# Mutating a nanobody against an MBL fold metallo-hydrolase

The target, an MBL fold metallo-hydrolase from Leptotrichiaceae: MNVKLFMNYDTQGNSYVIDNGKDCYVVDPGGRKMAPVIEYIKENNLNLIGILLTHGHFDHIIGIPEIIEYRDIPVYISEKDYDFLYNPNLSLTTWIKLDFKLSADVKVIKLKENDEIFGMKIIETPGHTHGGICFYNEKEKILISGDTIFKMTYGRTDLPTGNSEDMKKSIERLMKLDGEIIVYPGHGGHTYIKDERHNYGF

The starting nanobody, numbered sequentially along its chain: QVQLVESGGGLVQAGGSLRLSCAASRSISSLVIMGWYRQAPGKQRELVADIFLFGATDYADSVKGRFTIARDNAKNTAYLQMNSLKPEDTAVYYCNAEGLSMLDANLWGQGTQVTVSS

Predicted complex (target, then binder):
């Protein structure tokens, strides 16, 4: 599985293109300029088959319409963050003075714990939002962590649906995974489980 | 830890201008909201101006038409242009910022003094 980072300059959220050499997903299209993502897909002759969302905040979702305009494909989100796509107070698009709601015409598929997609297992990691999830490729030791863990820090828990006790449990769960797992976070640079363990007392 | 550093305060005569700057140290997420609050002696801290990630702004009624807030997202910096200053604008001005990580949630600067003489 190949993972290509696209750091959205305007929101500083991370988008990814993940591919198997043929098919691809866009993870967290969180910028207002998705052209670099779309151009990469075209240049590499990849077949875009879906959008994967780690959670429902604006800096992970506001690029969805631009991707859908290029290719009309399903959006995958935790069943617990589903409403974020249609409620600007949950997605925090109100914080940026936008009134973003996903069009009802876009197909949305709900994910839950232990679902599998593209060779990845869904891990529910509530804390930053109540429906935050990670995409875990156990075979290749890859974790797409969204805003649960970052390099040297973690997502805030004081926004709507956030919970600090849930975050603690979610982080404890992730720190028990194989230390050689590479973590692709929702913000900042990649890290490894073994490199983050000391930050959390493990 | 993300730090906010204010500059540009000082002493100015009534009718004069000052430009405040607030620079954030390195952050891993966008500062979604940046703003200025002020506190005069014996008064509560009050909002002066906010600027949102994509340029929308809010101003206190007392400063509308005189103050302008702007931001440079590449530099993680906000600016407050204060024109037509009045003695009533005398206060400590605090920069505030709001990000999406534990390191940049609800940030405050140490404050810069603005003194407007009559």
């Amino acid at each position: 599985m190949n993972v290509k980072l696209f750091m959205n300059y305007d929101t500083q959220g991370n988008s990814y293109v993940i591919d198997n050499g043929k098919d691809c997903y866009v993870v967290d299209p969180g910028g207002r300029k998705m052209a670099p993502v779309i151009e990469y897909i075209k240049e590499n002759n990849l077949n875009l088959i879906g959008i994967l969302l780690t959670h429902g905040h604006f800096d992970h979702i506001i690029g969805i319409p631009e991707i859908i305009e290029y290719r009309d494909i399903p959006v995958y989100i935790s069943e617990k963050d589903y409403d974020f796509l249609y409620n600007p107070n949950l997605s925090l698009t109100t914080w940026i003075k936008l009134d973003f709601k996903l069009s009802a015409d876009v197909k949305v598929i709900k994910l839950k714990e232990n679902d599998e997609i593209f060779g990845m297992k869904i891990i529910e990691t509530p804390g930053h939002t109540h429906g935050g999830i990670c995409f875990y490729n156990e075979k290749e030791k890859i974790l797409i962590s969204g805003d649960t863990i970052f390099k040297m820090t973690y997502g805030r828990t004081d926004l709507p649906t956030g919970n600090s006790e849930d975050m603690k449990k979610s982080i404890e769960r992730l720190m028990k995974l194989d230390g050689e797992i590479i973590v692709y976070p929702g913000h900042g640079g990649h890290t490894y489980i073994k490199d983050e363990r000391h930050n959390y007392g493990f | 830890q993300v730090q906010l550093v204010e500059s540009g305060g000082g002493l100015v005569q009534a009718g004069g201008s000052l430009r405040l700057s607030c620079a954030a140290s390195r952050s891993i997420s966008s500062l979604v909201i940046m703003g200025w609050y002020r506190q005069a002696p014996g008064k509560q801290r009050e909002l002066v101006a906010d600027i949102f990630l994509f340029g929308a702004t809010d101003y206190a009624d007392s400063v509308k038409g005189r103050f302008t807030i702007a931001r440079d997202n590449a530099k993680n910096t906000a600016y407050l242009q204060m024109n037509s200053l009045k003695p009533e604008d005398t206060a400590v001005y605090y920069c505030n910022a709001e990000g999406l990580s534990m390191l940049d949630a609800n940030l405050w600067g140490q404050g810069t003094q603005v003194t407007v003489s009559s």

All structures and binding effects here are predictions from computer models, not measurements.

## CDR1 and the tip of CDR3

How do I to K at position 28, S to T at 30 and I to Y at 33 change affinity? They probably lower it relative to the starting nanobody. I28 rests against the target's F150, whereas lysine only grazes Q12. Position 30 trades its hydrogen bond to the target's T11 backbone for one to Q12, and Y33 finds no steady partner. Lost hydrophobic contact may matter, but no mutation is isolated.

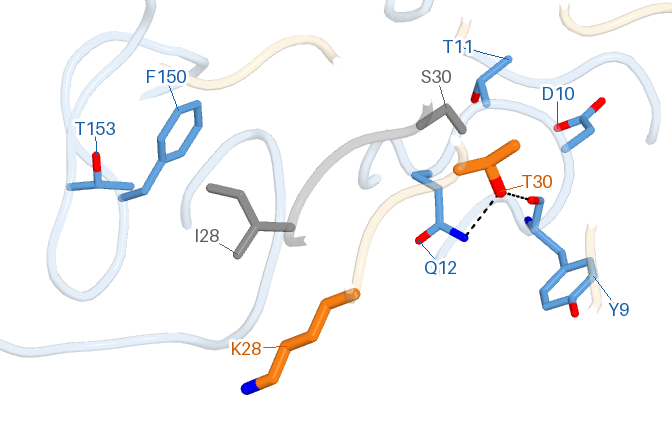
S to T at 30 and I to K at 28 near the target's T11, Q12 and F150, with old side chains gray, new ones orange and target residues blue. These views use one predicted model apiece and draw its polar contacts as dashes; the text counts only contacts that most of the models share.

Briefly: L to P at position 103 and binding? Predicted binding improves greatly, and this mutant becomes the current lead. Leucine lies against the target's T153, while proline meets Y154 and R156, and the binder's S101 gains a backbone hydrogen bond to R156. Proline restricts the backbone, so it may hold CDR3 in a shape that suits this target loop.

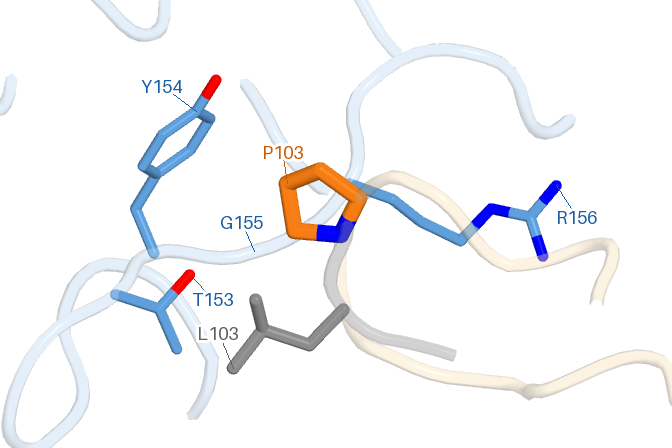
L to P at 103 beside the target's T153, Y154 and R156, with the old binder laid onto the new pose.

## Around CDR1 and CDR2

Is a mutant with R to P at position 26, S to A at 27 and F to I at 52 expected to keep, gain or lose binding? It is likely to keep it, and the current lead stays. Position 26 has no steady contact either way, and 27 only brushes the target. Isoleucine retains F52's contact with the target's K97 and adds I96, perhaps offsetting losses nearby, including the salt bridge from the binder's D58 to K97.

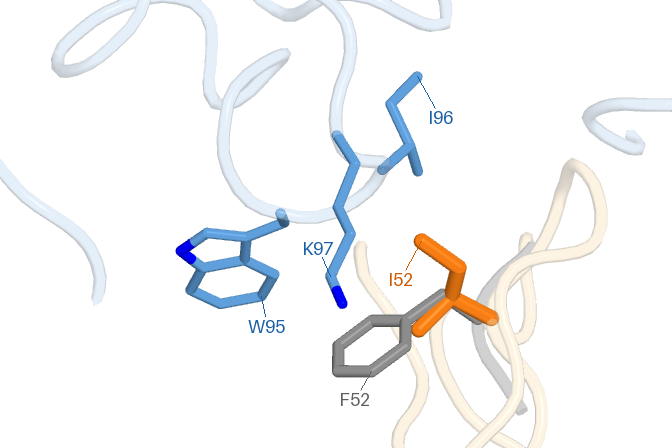
F to I at 52 beside the target's W95, I96 and K97.

How does S to G at position 29 change affinity? It probably leaves it about unchanged, so the mutation is not kept. Both residues merely skim the target's Q12 and H187, suggesting that the serine side chain contributes little.

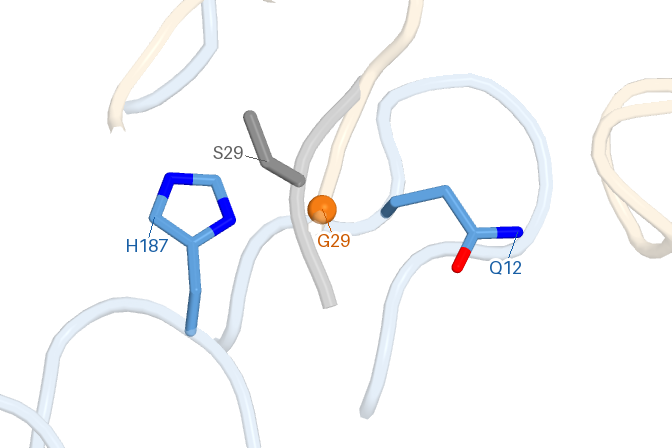
S to G at 29 near the target's Q12 and H187.

Briefly: F to W at position 52 and binding? It is predicted to impair it, and F52 stays. Tryptophan keeps the contact with the target's K97 and reaches W95, but the binder's I33 loses its own contact with W95. The larger ring may displace a neighbor rather than fill empty space.

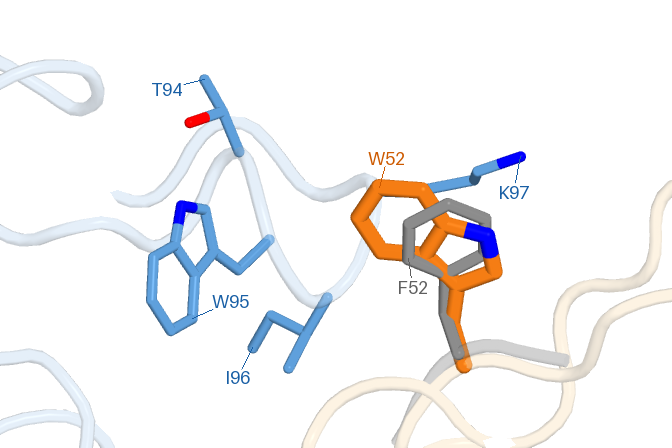
F to W at 52 beside the target's W95, I96 and K97.

Should F to G at position 52 keep, gain or lose binding? It is likely to lose a great deal, and is discarded. Glycine has no side chain to lay along the target's K97 and hardly reaches W95 or I96. A new salt bridge from the binder's D50 to K97 replaces that from D58, apparently without making up for the missing nonpolar surface.

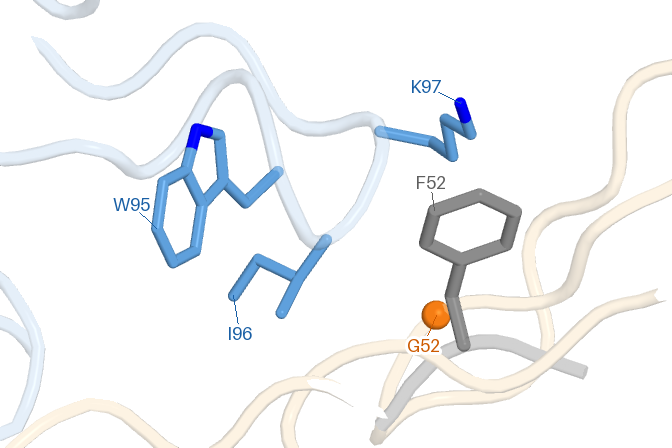
F to G at 52 beside the target's W95, I96 and K97.

How do S to T at position 29, I to F at 33 and L to E at 53 change affinity? They probably lower it sharply, and none is kept. In the current lead, I33 touches the target's W95, and L53 sits against T11 and F58. The mutant cannot be placed reliably, so its contacts are unknown. Burying a charge at 53 or crowding W95 could each be costly.

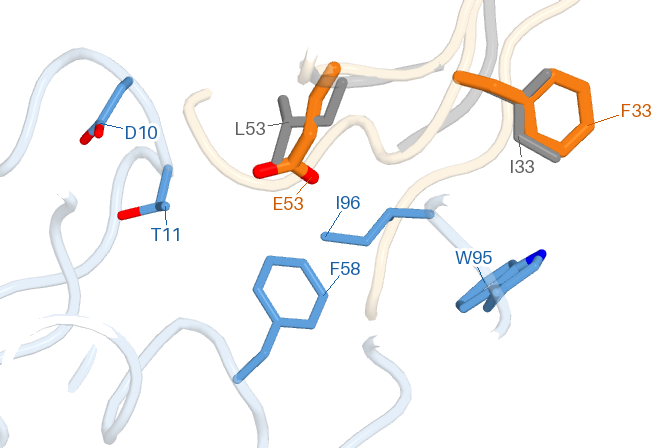
L to E at 53 and I to F at 33 near the target's T11, F58 and W95, with the mutant laid onto the earlier design's pose.

Briefly: S to T at position 29 alone, and binding? Essentially no effect is predicted, and S29 stays. Threonine, like serine, only grazes the target's Q12 and H187, adding a light touch on T11. The preceding mutant's loss therefore probably involves position 33, 53 or both.

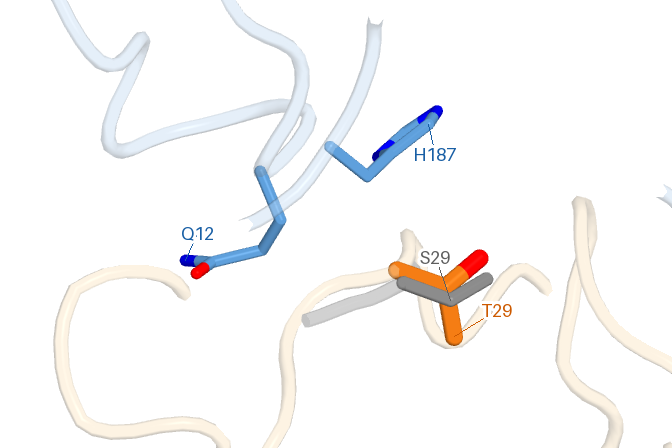
S to T at 29 near the target's Q12 and H187.

## The base of CDR3 and its neighbors

Would E to D at position 98 keep, gain or lose binding? A large loss is likely, so the current lead stands. Both acids touch the target's W95 and form a salt bridge with R156, so these contacts do not explain the result. The shorter side chain may pull the binder out of position, since its I28 and N73 lose backbone hydrogen bonds to the target's H187 and Q12.

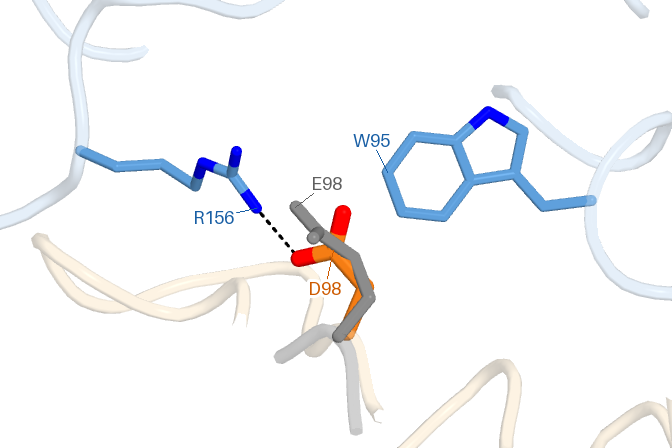
E to D at 98 with the target's W95 and R156.

How do S to T at position 30, F to Y at 52 and E to Q at 98 change affinity? They probably raise it, and all three pass into the current lead. T30 keeps serine's hydrogen bond to the target's T11 backbone, adds one to D59 and fits against T11 and F58. Y52 extends the contact from K97 to W95 and I96. Q98 gives up the R156 salt bridge, which thus seems dispensable here, though no single mutation can be credited.

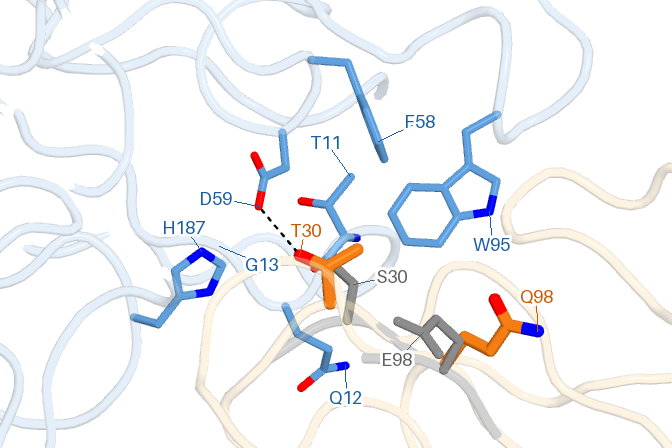
S to T at 30 and E to Q at 98 among the target's T11, F58, D59 and W95.

Briefly: T to G at position 30, G to L at 99 and L to F at 100, and binding? Predicted binding is severely impaired, and the mutant is dropped. It has no dependable modelled pose. In the current lead, T30 bonds to the target's T11 and D59, G99's backbone bonds to R156, and L100 nestles against F58, D59 and W95. Stripping one side chain while enlarging two plausibly spoils this close fit.

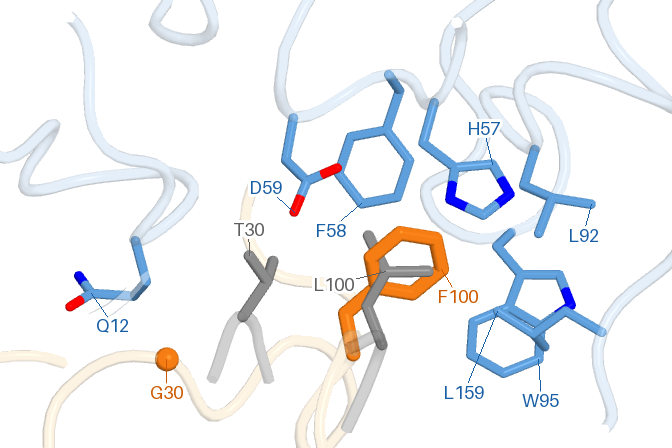
L to F at 100 and T to G at 30 near the target's F58, D59 and W95.

## CDR2 and the middle of CDR3

Are I to V at position 33 and F to Y at 54 expected to keep, gain or lose binding? A gain is likely, and both join the current lead. Tyrosine preserves phenylalanine's contacts with the target's D10, R32, I96 and L98 and adds a hydrogen bond to D10, suiting a partly polar site. V33 lets go of the target's W95 while the binder's Q98 settles against it, and S101 gains a hydrogen bond to D59. Either mutation could contribute.

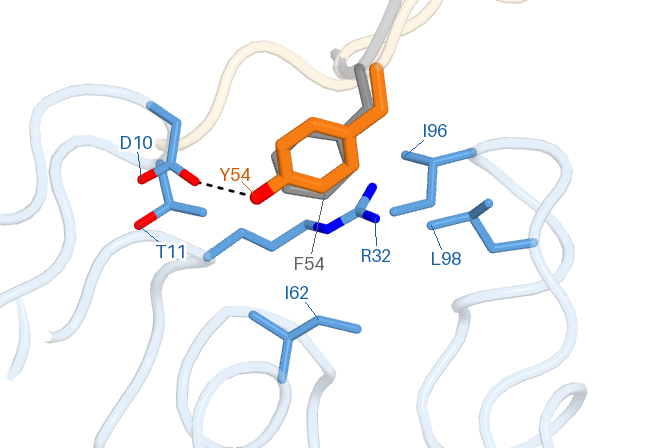
F to Y at 54 among the target's D10, R32, I96 and L98.

How do Y to H at position 52 and S to R at 101 change affinity? They probably lower it, and neither is kept. Histidine bonds to the target's W95 backbone but, of tyrosine's three packing partners, retains only K97. Arginine lies against F150 and H187, giving up serine's hydrogen bonds to D59, H187 and the R156 backbone. That polar site may suit a small residue better.

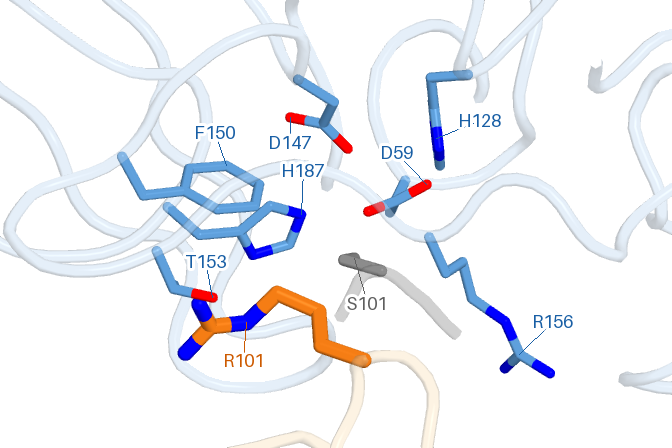
S to R at 101 among the target's D59, F150, R156 and H187.

Briefly: T to S at position 30, Y to F at 54 and M to E at 102, and binding? The prediction is impaired binding, so the current lead holds. The two reversions remove hydrogen bonds to the target's D59 and D10, along with T30's contact with F58. Glutamate keeps methionine's contact with T153 but leaves the hydrophobic F150. Any of these losses could matter.

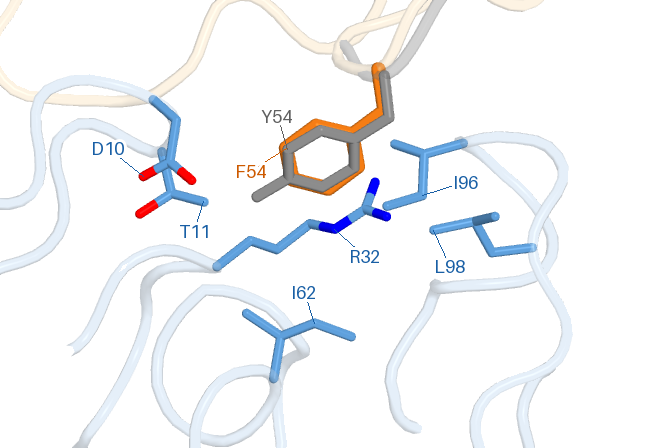
Y to F at 54 among the target's D10, R32, I96 and L98.

Should L to I at position 100 keep, gain or lose binding? It is likely to lose binding, and leucine stays. Isoleucine still meets the target's F58 but exchanges D59 and W95 for L92, and the binder's S101 loses its bond to D59. As the two side chains are isomers, branching nearer the backbone probably gives a poorer fit.

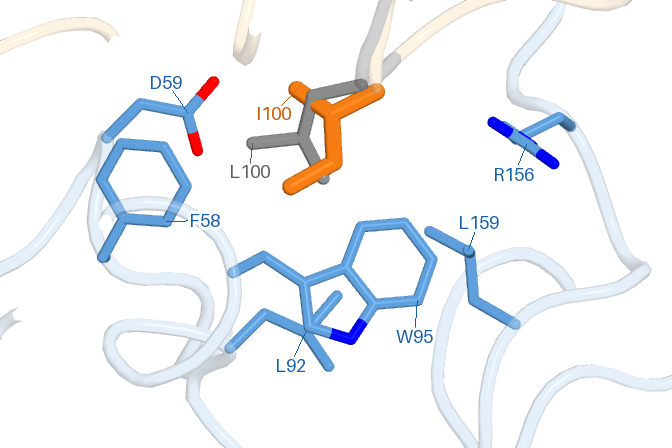
L to I at 100 among the target's F58, D59, L92 and W95.

How do T to D at position 30 and S to L at 101 change affinity? They probably lower it greatly, and both are rejected. Aspartate loses threonine's hold on the target's T11, F58 and D59, only brushing Q12, and may be repelled by D59. Leucine still touches H187 but loses serine's hydrogen bonds. Neither position now bonds to D59.

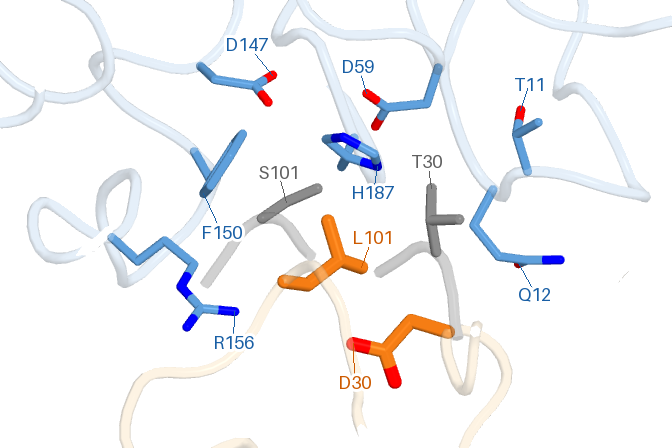
S to L at 101 and T to D at 30 near the target's T11, D59 and H187.

## The whole interface

The best design overall, predicted to bind far better than the start, carries T30, V33, Y52, Y54, Q98 and P103: QVQLVESGGGLVQAGGSLRLSCAASRSISTLVVMGWYRQAPGKQRELVADIYLYGATDYADSVKGRFTIARDNAKNTAYLQMNSLKPEDTAVYYCNAQGLSMPDANLWGQGTQVTVSS

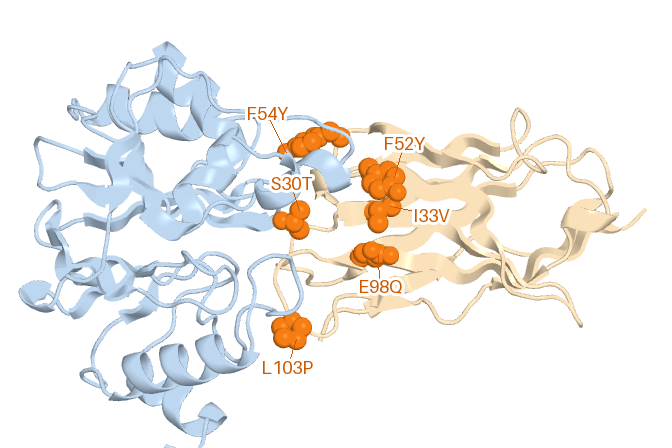
The final complex, with the target pale blue, the binder pale orange and side chains that differ from the start as orange spheres.

The predictions favor covering the target's F58, W95, I96 and K97 with well-fitted nonpolar surface: binder V32 and L53, leucine at 100, and a substantial side chain at 52, tyrosine in the best design. They also favor small hydroxyl residues, T30 and S101, bonding to the target's D59, and Y54 reaching D10, although these choices were tested only in combinations. Proline at 103, against the target's Y154 and R156, gives the clearest predicted gain from a single mutation, while G99 and S101 hold R156 through their backbones.

Position 29 tolerates small substitutions, and 98 can do without a charge. The models argue against glycine or tryptophan at 52, aspartate at 98 and isoleucine at 100. Less certainly, they disfavor acids at 30 or 53 and bulkier residues at 33, 99, 100 or 101.